Mutating an antibody Fv against a HEAT repeat protein

The starting design is an antibody Fv, a paired VH and VL, set against a HEAT repeat domain-containing protein from a marine sediment metagenome. All structures and effects on binding here are computed predictions, not measurements.

Target, possibly one domain of the full protein: MAENKDVEGLIGVLIHNKNKHIVKRAIFALGEIKDKKAVEPLIEVGLKSGLITIRSAAIRALGDIGSNEAVKPLTMLMNDEKEKLNVREEISEVLGKIASEEVVTSLIAALG

Starting design: VH: EVQLQQSGAELVKAGASVKLSCPASGLTFNYYSYHWVKQRPEQGLEWIGRIHVEDGDTKFDPKFQGKATITADTSSNTAYLQLSSLTSEDTAVYYCARSRGFALDYWGQGTTLTVSS VL: DIQMTQSSSSFSVSLGDRVTITCKATEDLDDILAWYQQKPGSAPRLLISGADNLETGVPSRFSGSGSGKDYTLSITSLQTEDVATYYCQQDYTDTVTFGGGTKLEIK

Predicted structure:
């Protein structure tokens, strides 16, 4: 897994880099690393981005991380009439993924 | 909730220096960048510069290089703007703002600086 | 440096009007453009980011459009609270540039 310095560097790219493609790659890398440090900036910078491609990347990365911290912001965006239908559908899939992982985790804890 | 609570109004003599503060709360200070914007009376917005708090990197509009210094203190979650060799041209409202990547989404209330002869 | 030109410094308007404010950049911004509203004595407020993305809490009578070098902020059915100065802003480069502002004034 990546070191703390790698995660912080990717967060810096997400927030400061002006190239959409580089920002998207940083978002996907943060999703793969699954460090919860990335959840706040993915919500504040990615999910709230004015750029649809960045919002979609952030939605996917938040789903890959699976943190409950993302559930409320994702739900708010899913219910926003002004958000594009395909983005709202993607959020629904991600919320389902997060919920399913919670159920699996709860079952493992109960069986253990 | 994000809040940028700028320092109060300043009255300073020409030739002096001043340091304006922008304490930030509500989110992890170290992740974001903070920008400073100048607005003279009845004039438009002029970007001064910004700081990336995480690595301390700064960038300035060429007009403000040598005039402005931007710093951040992670122990107090505060961004600062220092202006040197003040003249009447520096009389303005100074705003701090947080960057959300491709936009400035939270703004302080502004600090009025008056430079007296 | 990218320069931003707003077509008019002021408009005289009436309540209920449809108002269109334009912003022209010297380079293609790849939709990395924001619009701000500023009322006298107050800080600017972000209205639109990414050229057309309406920020949370901004009334639906506001909209943004455009691409490349040419961008537009539209207000349908102008309300009293919309009387303000409007700025466009590019953040495409490592430096930020604002347009000169467009002030709306009631006739």
């Amino acid at each position: 897994m990546a070191e703390n310095k790698d995660v912080e560097g990717l967060i810096g790219v997400l927030i400061h880099n002006k190239n959409k493609h580089i920002v998207k790659r940083a978002i996907f890398a943060l999703g793969e690393i699954k460090d919860k440090k990335a959840v706040e900036p993915l919500i504040e910078v990615g999910l709230k981005s004015g750029l649809i491609t960045i919002r979609s990347a952030a939605i996917r990365a938040l789903g890959d991380i699976g943190s409950n911290e993302a559930v409320k912001p994702l739900t708010m965006l899913m219910n926003d009439e002004k958000e594009k239908l395909n983005v709202r559908e993607e959020i629904s899939e991600v919320l389902g993924k997060i919920a399913s992982e919670e159920v699996v985790t709860s079952l493992i804890a109960a069986l253990g | 909730e994000v809040q940028l609570q700028q320092s109060g109004a300043e009255l300073v003599k020409a030739g002096a220096s001043v340091k304006l503060s922008c304490p930030a709360s509500g989110l992890t200070f170290n992740y974001y960048s903070y920008h400073w914007v100048k607005q003279r009376p009845e004039q438009g917005l002029e970007w001064i510069g910004r700081i990336h708090v995480e690595d301390g990197d700064t960038k300035f509009d060429p007009k403000f290089q040598g005039k402005a210094t931007i710093t951040a203190d992670t122990s107090s979650n505060t961004a600062y703007l220092q202006l040197s060799s003040l003249t009447s041209e520096d009389t303005a409202v100074y705003y701090c703002a947080r960057s959300r990547g491709f936009a400035l989404d939270y703004w302080g209330q502004g600090t009025t600086l008056t430079v007296s002869s | 440096d990218i320069q931003m030109t707003q077509s008019s410094s002021s408009f005289s308007v009436s309540l209920g009007d449809r108002v269109t404010i334009t912003c022209k950049a010297t380079e293609d911004l790849d939709d990395i453009l924001a619009w701000y509203q500023q009322k006298p004595g107050s800080a600017p407020r972000l209205l639109i980011s990414g050229a057309d993305n309406l920020e949370t809490g901004v009334p639906s009578r506001f909209s943004g459009s455009g691409s490349g070098k040419d961008y537009t902020l539209s207000i349908t059915s102008l309300q009293t609270e919309d009387v303000a100065t409007y700025y466009c802003q590019q953040d495409y480069t490592d430096t930020v540039t604002f347009g000169g502002g467009t002030k709306l004034e009631i006739k």

Numbering runs sequentially along each chain. In CDR-H1, VH L27, T28, Y31 and Y32 cover a helical surface formed by target I11, I15, E40, P41, E44 and V45. CDR-H3 reaches target K18, E44, K48 and L51, while VL meets target K18, K20, G50, R55 and K82. Each mutant is compared with its parent, the best design up to that point.

1. VH L27I with VL D91G is predicted to bind far worse. In the parent, VH L27 rests against target E40 and E44, and VL D91 in CDR-L3 forms a salt bridge with target K18. The mutant cannot be placed reliably on the target. Losing the charge pair is a plausible cause, but the two mutations cannot be separated.

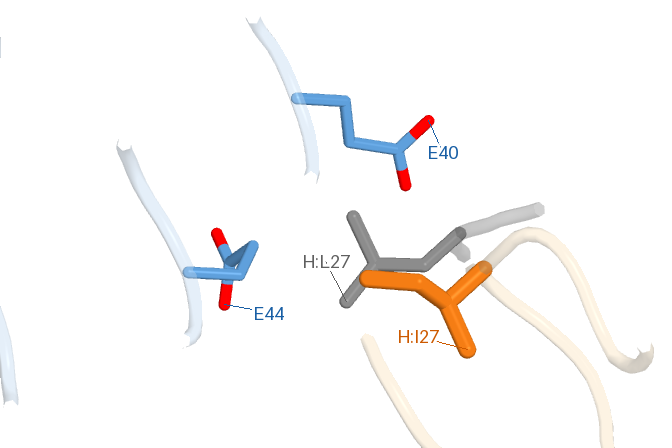
VH L27I beside target E40 and E44, with the old side chain gray, the new one orange and target residues blue. Each close-up shows one of several predicted models, with close polar atoms joined by dashes; a bond that most other predictions lack is treated as absent in the text.

2. VL N53M, in CDR-L2, brings a large predicted loss. The asparagine touches target G50 and hydrogen-bonds to target R55. Methionine reaches both but makes no such bond, and a new contact between VL I32 and target L51 evidently does not compensate.

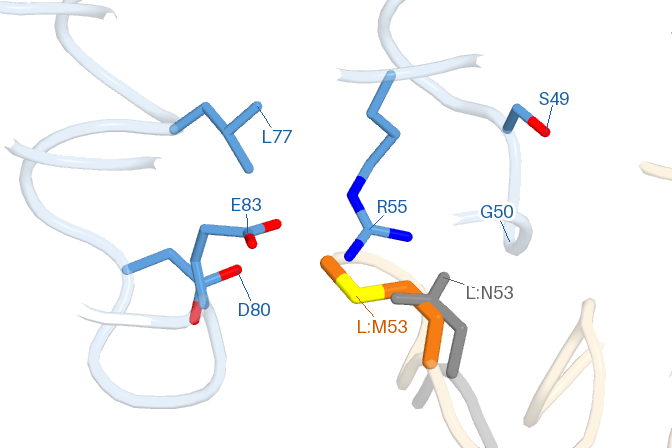
VL N53M with target S49, G50, R55 and nearby residues.

3. VL G50L is expected to hurt badly. This CDR-L2 glycine only grazes target G50 and L51, and with leucine there the complex has no dependable arrangement. There may be no room for a bulky side chain so near the target loop.

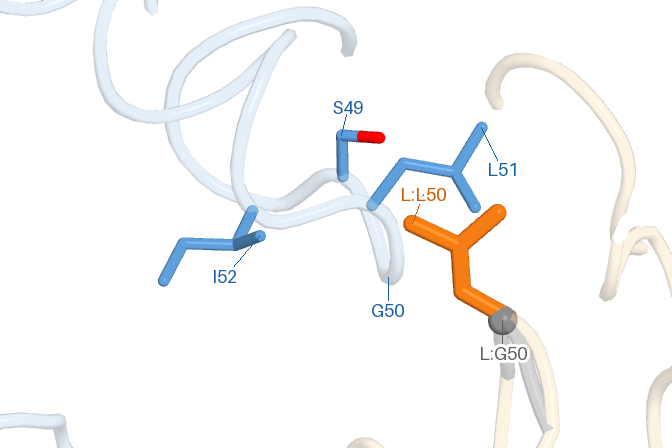
VL G50L, laid onto the parent's pose, with target S49, G50, L51 and I52.

4. VH S99D with VL V96I is predicted to bind better. In CDR-H3, a serine with no lasting target contact becomes an aspartate paired with the positive charge of target K18. VH F102 also gains target V23, while VH G101 loses its backbone hydrogen bond to K18. Neither residue at VL 96 engages the target, so the salt bridge is the likelier explanation, though it is not tested alone. Both mutations carry forward.

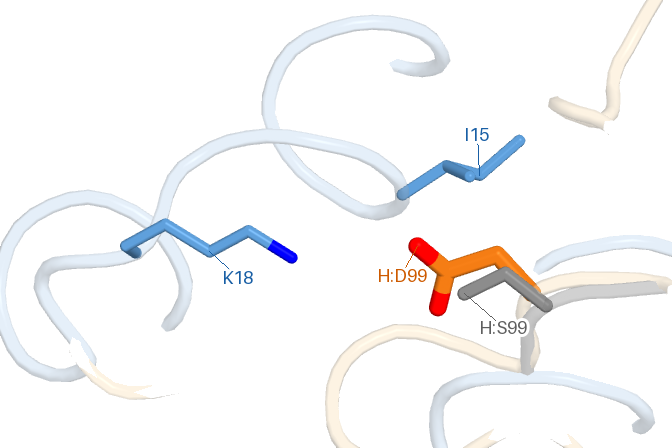
VH S99D with target I15 and K18.

5. VL N53I is predicted to bind much worse. Like methionine, isoleucine lies against target G50 and R55 without the hydrogen bond. Two differently shaped nonpolar residues giving the same result suggests that the arginine needs a polar partner.

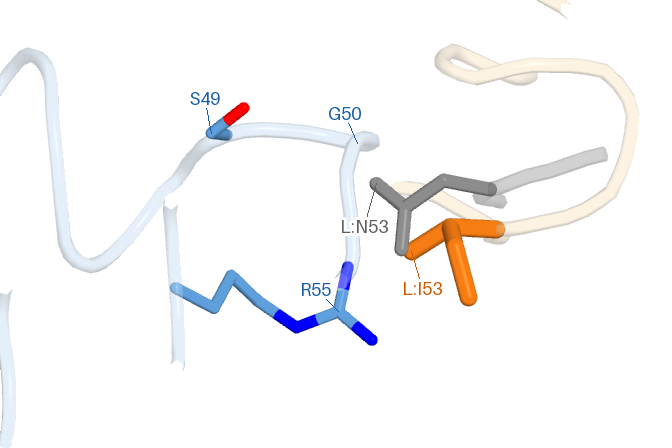
VL N53I with target S49, G50 and R55.

6. VL S49N is a predicted loss. The framework serine only brushes target G50, whereas asparagine hydrogen-bonds to its backbone. However, VH F102 loses target V23, so the new bond may come at the expense of hydrophobic packing nearby.

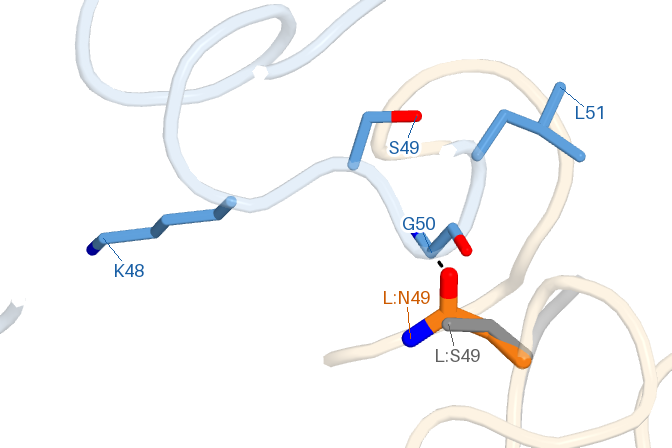
VL S49N with target K48, S49, G50 and L51.

7. VH R98M leaves predicted binding about the same. The salt bridge from this CDR-H3 arginine to target E44 disappears, and methionine finds no contact to replace it. VH Y106 picks up a hydrogen bond to E44, which may cover the loss. The parent keeps its arginine.

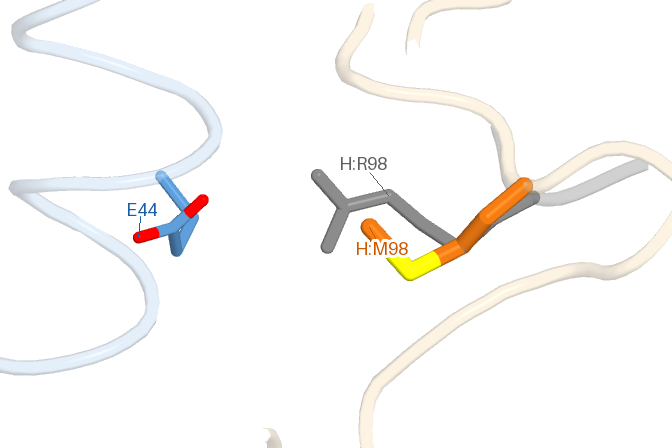
VH R98M with target E44.

8. VH S33L with VH H52S is expected to hurt. Position 33 in CDR-H1 goes from skimming target I15 and H16 to leaning on H16, and position 52 in CDR-H2 trades its packing against that histidine for a hydrogen bond. Meanwhile, VH Y31 loses a hydrogen bond to the backbone of target K37. Either mutation could be responsible.

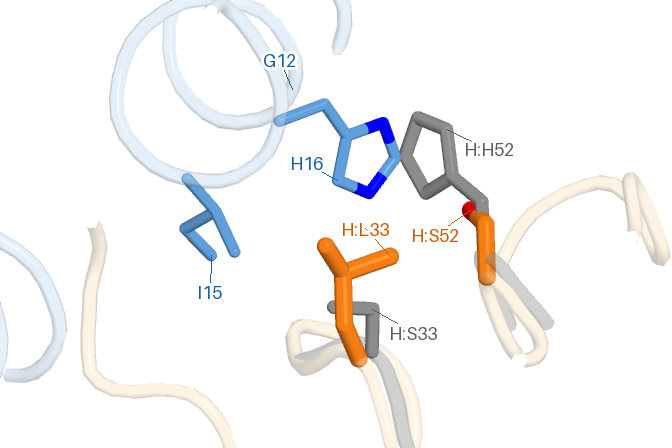
VH S33L and H52S with target G12, I15 and H16.

9. VH S33Y is predicted to bind worse. The ring settles against target H16, VH R100 gains target V45, and VL S49 bonds to the backbone of target G50. But VH Y32 loses V45, VH Y31 again loses target K37, and the salt bridge from VH D99 to target K18 breaks. Extra bulk at position 33 seems to disturb the surrounding contacts.

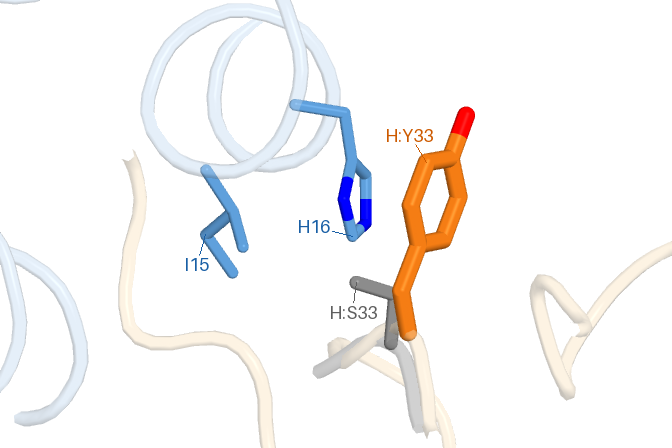
VH S33Y with target I15 and H16.

10. VL D30W with VL I32L, both in CDR-L1, gives a predicted loss. The aspartate forms a salt bridge with target K20, which tryptophan hardly reaches. Leucine keeps the isoleucine's contact with target L51, while VH F102 loses target V23. The missing charge pair is a reasonable suspect, although neither mutation is tried alone.

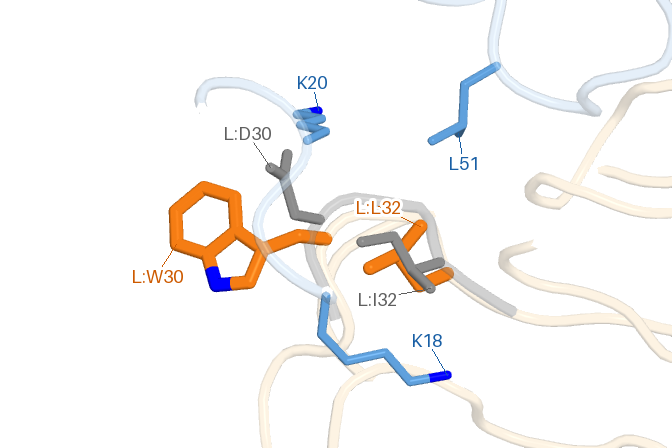
VL D30W and I32L with target K18, K20 and L51.

11. VH Y31R is a predicted gain. The tyrosine sits against target I11 and P41 and bonds to the backbone of target K37. Arginine keeps I11, adds target I15, forms a salt bridge with target E8 and bonds through its own backbone to target H16. Its long aliphatic stem and charged tip appear to suit a hydrophobic patch with an acidic edge. Elsewhere, VH T28 loses its hydrogen bonds to target E40, while VL D52 pairs with target K84 and the VL V58 backbone bonds to target K82. This mutant becomes the parent.

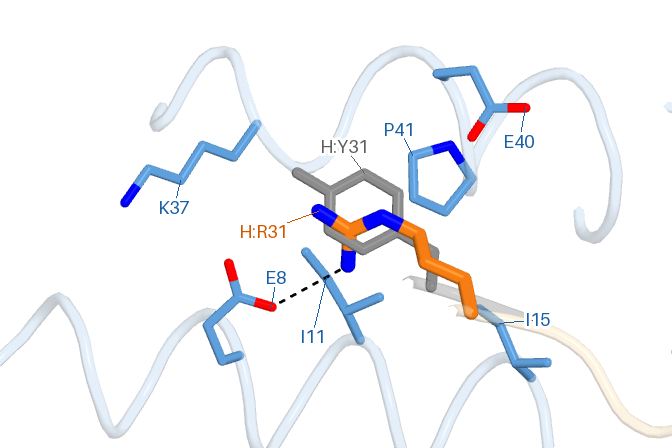
VH Y31R with target E8, I11, I15, K37, E40 and P41.

12. VH Y32D is expected to hurt severely. The tyrosine covers target I15 and V45 and hydrogen-bonds to target E40, and the mutant has no convincing position on the target. Aspartate probably both strips away the hydrophobic contact and brings a negative charge near target E40 and E44.

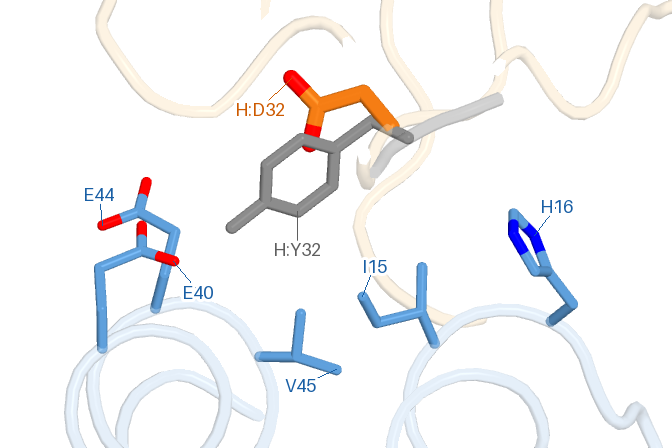
VH Y32D, laid onto the parent's pose, with target I15, H16, E40, E44 and V45.

13. VH L27G with VL D31Q makes little predicted difference. In this parent, VH L27 has no persistent target contact, and glycine has none either. VL 31 only glances off target L51, whichever residue it holds. Neither side chain seems to carry much load here, and the parent stays.

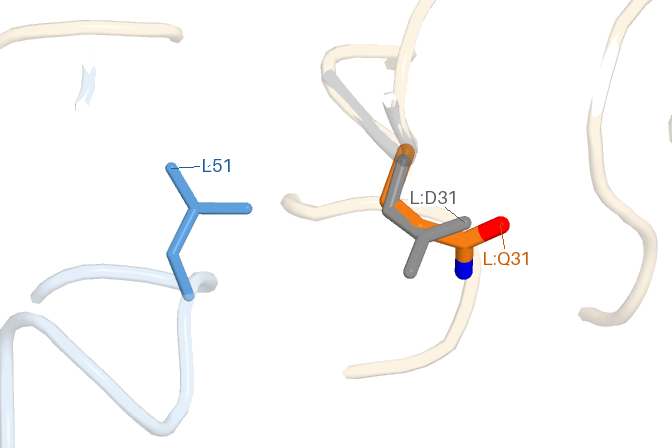
VL D31Q with target L51.

14. VH R100E produces a large predicted loss. This CDR-H3 arginine lies along target K48 and hydrogen-bonds to its backbone. With glutamate, no trustworthy complex emerges. A negative charge might seem a good match for a lysine, but glutamate cannot donate that hydrogen bond, and target E44 nearby probably repels it.

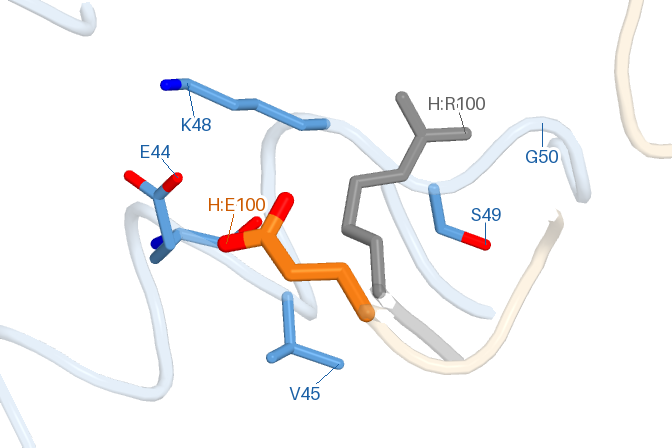
VH R100E, laid onto the parent's pose, with target E44, V45, K48, S49 and G50.

15. VL G50A with VL N53S is predicted to bind far worse. Alanine presses more closely on target G50 and L51, while serine keeps G50 but loses the hydrogen bond to target R55. VL D30 also loses its backbone bond to target K20, VL I32 loses L51, and VL D52 loses target K84. The result fits the earlier mutants at both positions without singling out either.

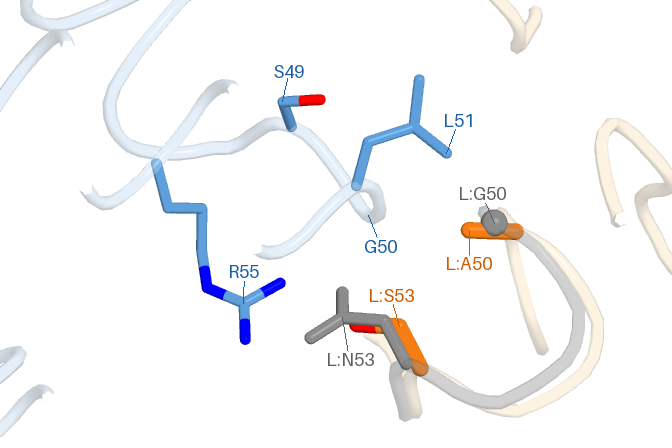
VL G50A and N53S with target S49, G50, L51 and R55.

16. VH H52I with VH D105A is expected to help. Isoleucine keeps the histidine's contact with target H16, and alanine removes a CDR-H3 negative charge that sat close to target E44. VH R100 and Y106 now lie against E44, with Y106 also hydrogen-bonding to it, while VH Y32 loses target V45 and VH S33 loses a hydrogen bond to H16. Relief of charge repulsion is a plausible reason, though the isoleucine may contribute too. Both mutations are kept.

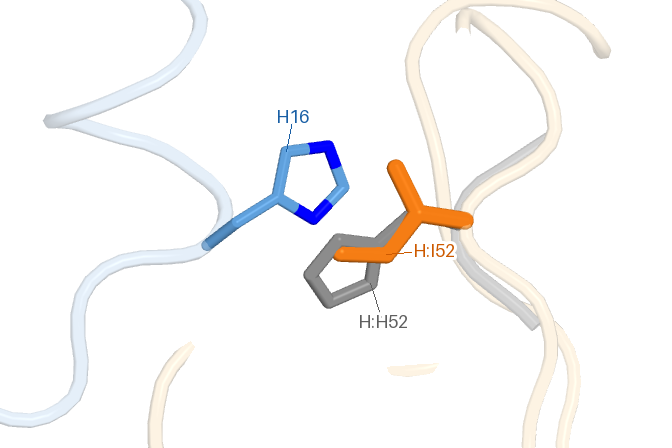
VH H52I with target H16.

The best design overall is mutant 16, which carries VH Y31R, H52I, S99D and D105A together with VL V96I. It is predicted to bind far better than the starting design, and its interface is modelled with confidence.

Final design: VH: EVQLQQSGAELVKAGASVKLSCPASGLTFNRYSYHWVKQRPEQGLEWIGRIIVEDGDTKFDPKFQGKATITADTSSNTAYLQLSSLTSEDTAVYYCARDRGFALAYWGQGTTLTVSS VL: DIQMTQSSSSFSVSLGDRVTITCKATEDLDDILAWYQQKPGSAPRLLISGADNLETGVPSRFSGSGSGKDYTLSITSLQTEDVATYYCQQDYTDTITFGGGTKLEIK

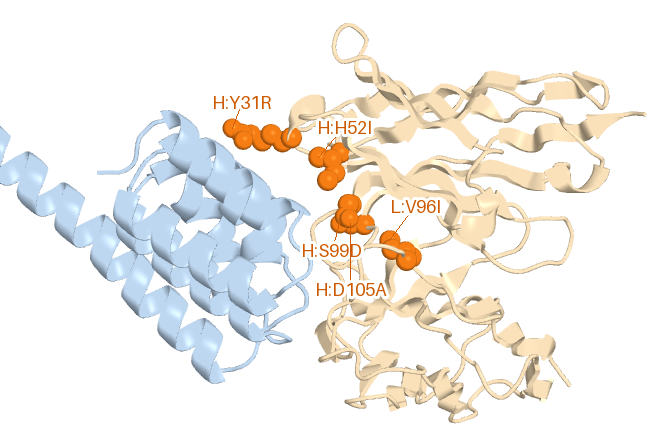
The final complex, with the target pale blue, the Fv pale orange and side chains that differ from the start as orange spheres.

Against this target, the predictions favor hydrophobic contact bordered by matched charges. The patch around target I11 and I15 suits arginine at VH 31, reaching to target E8, and tyrosine at VH 32, bonding to target E40. VH R100 holds the backbone of target K48, and VL N53 supplies the hydrogen bond to target R55 that every replacement loses. Target K18 and K20 appear to want acidic partners, provided by VH D99, VL D91 and VL D30, although the evidence for these comes from double mutants. Beside them, VH F102 covers target V23 and L51, and VH I52 lies against target H16.

The predictions argue against acidic residues near target E40 and E44, namely at VH 32 and 100 and probably at VH 105. They also favor keeping VH S33, VL S49 and VL G50 small, since larger residues at these positions are expected to hurt even when they add a contact of their own.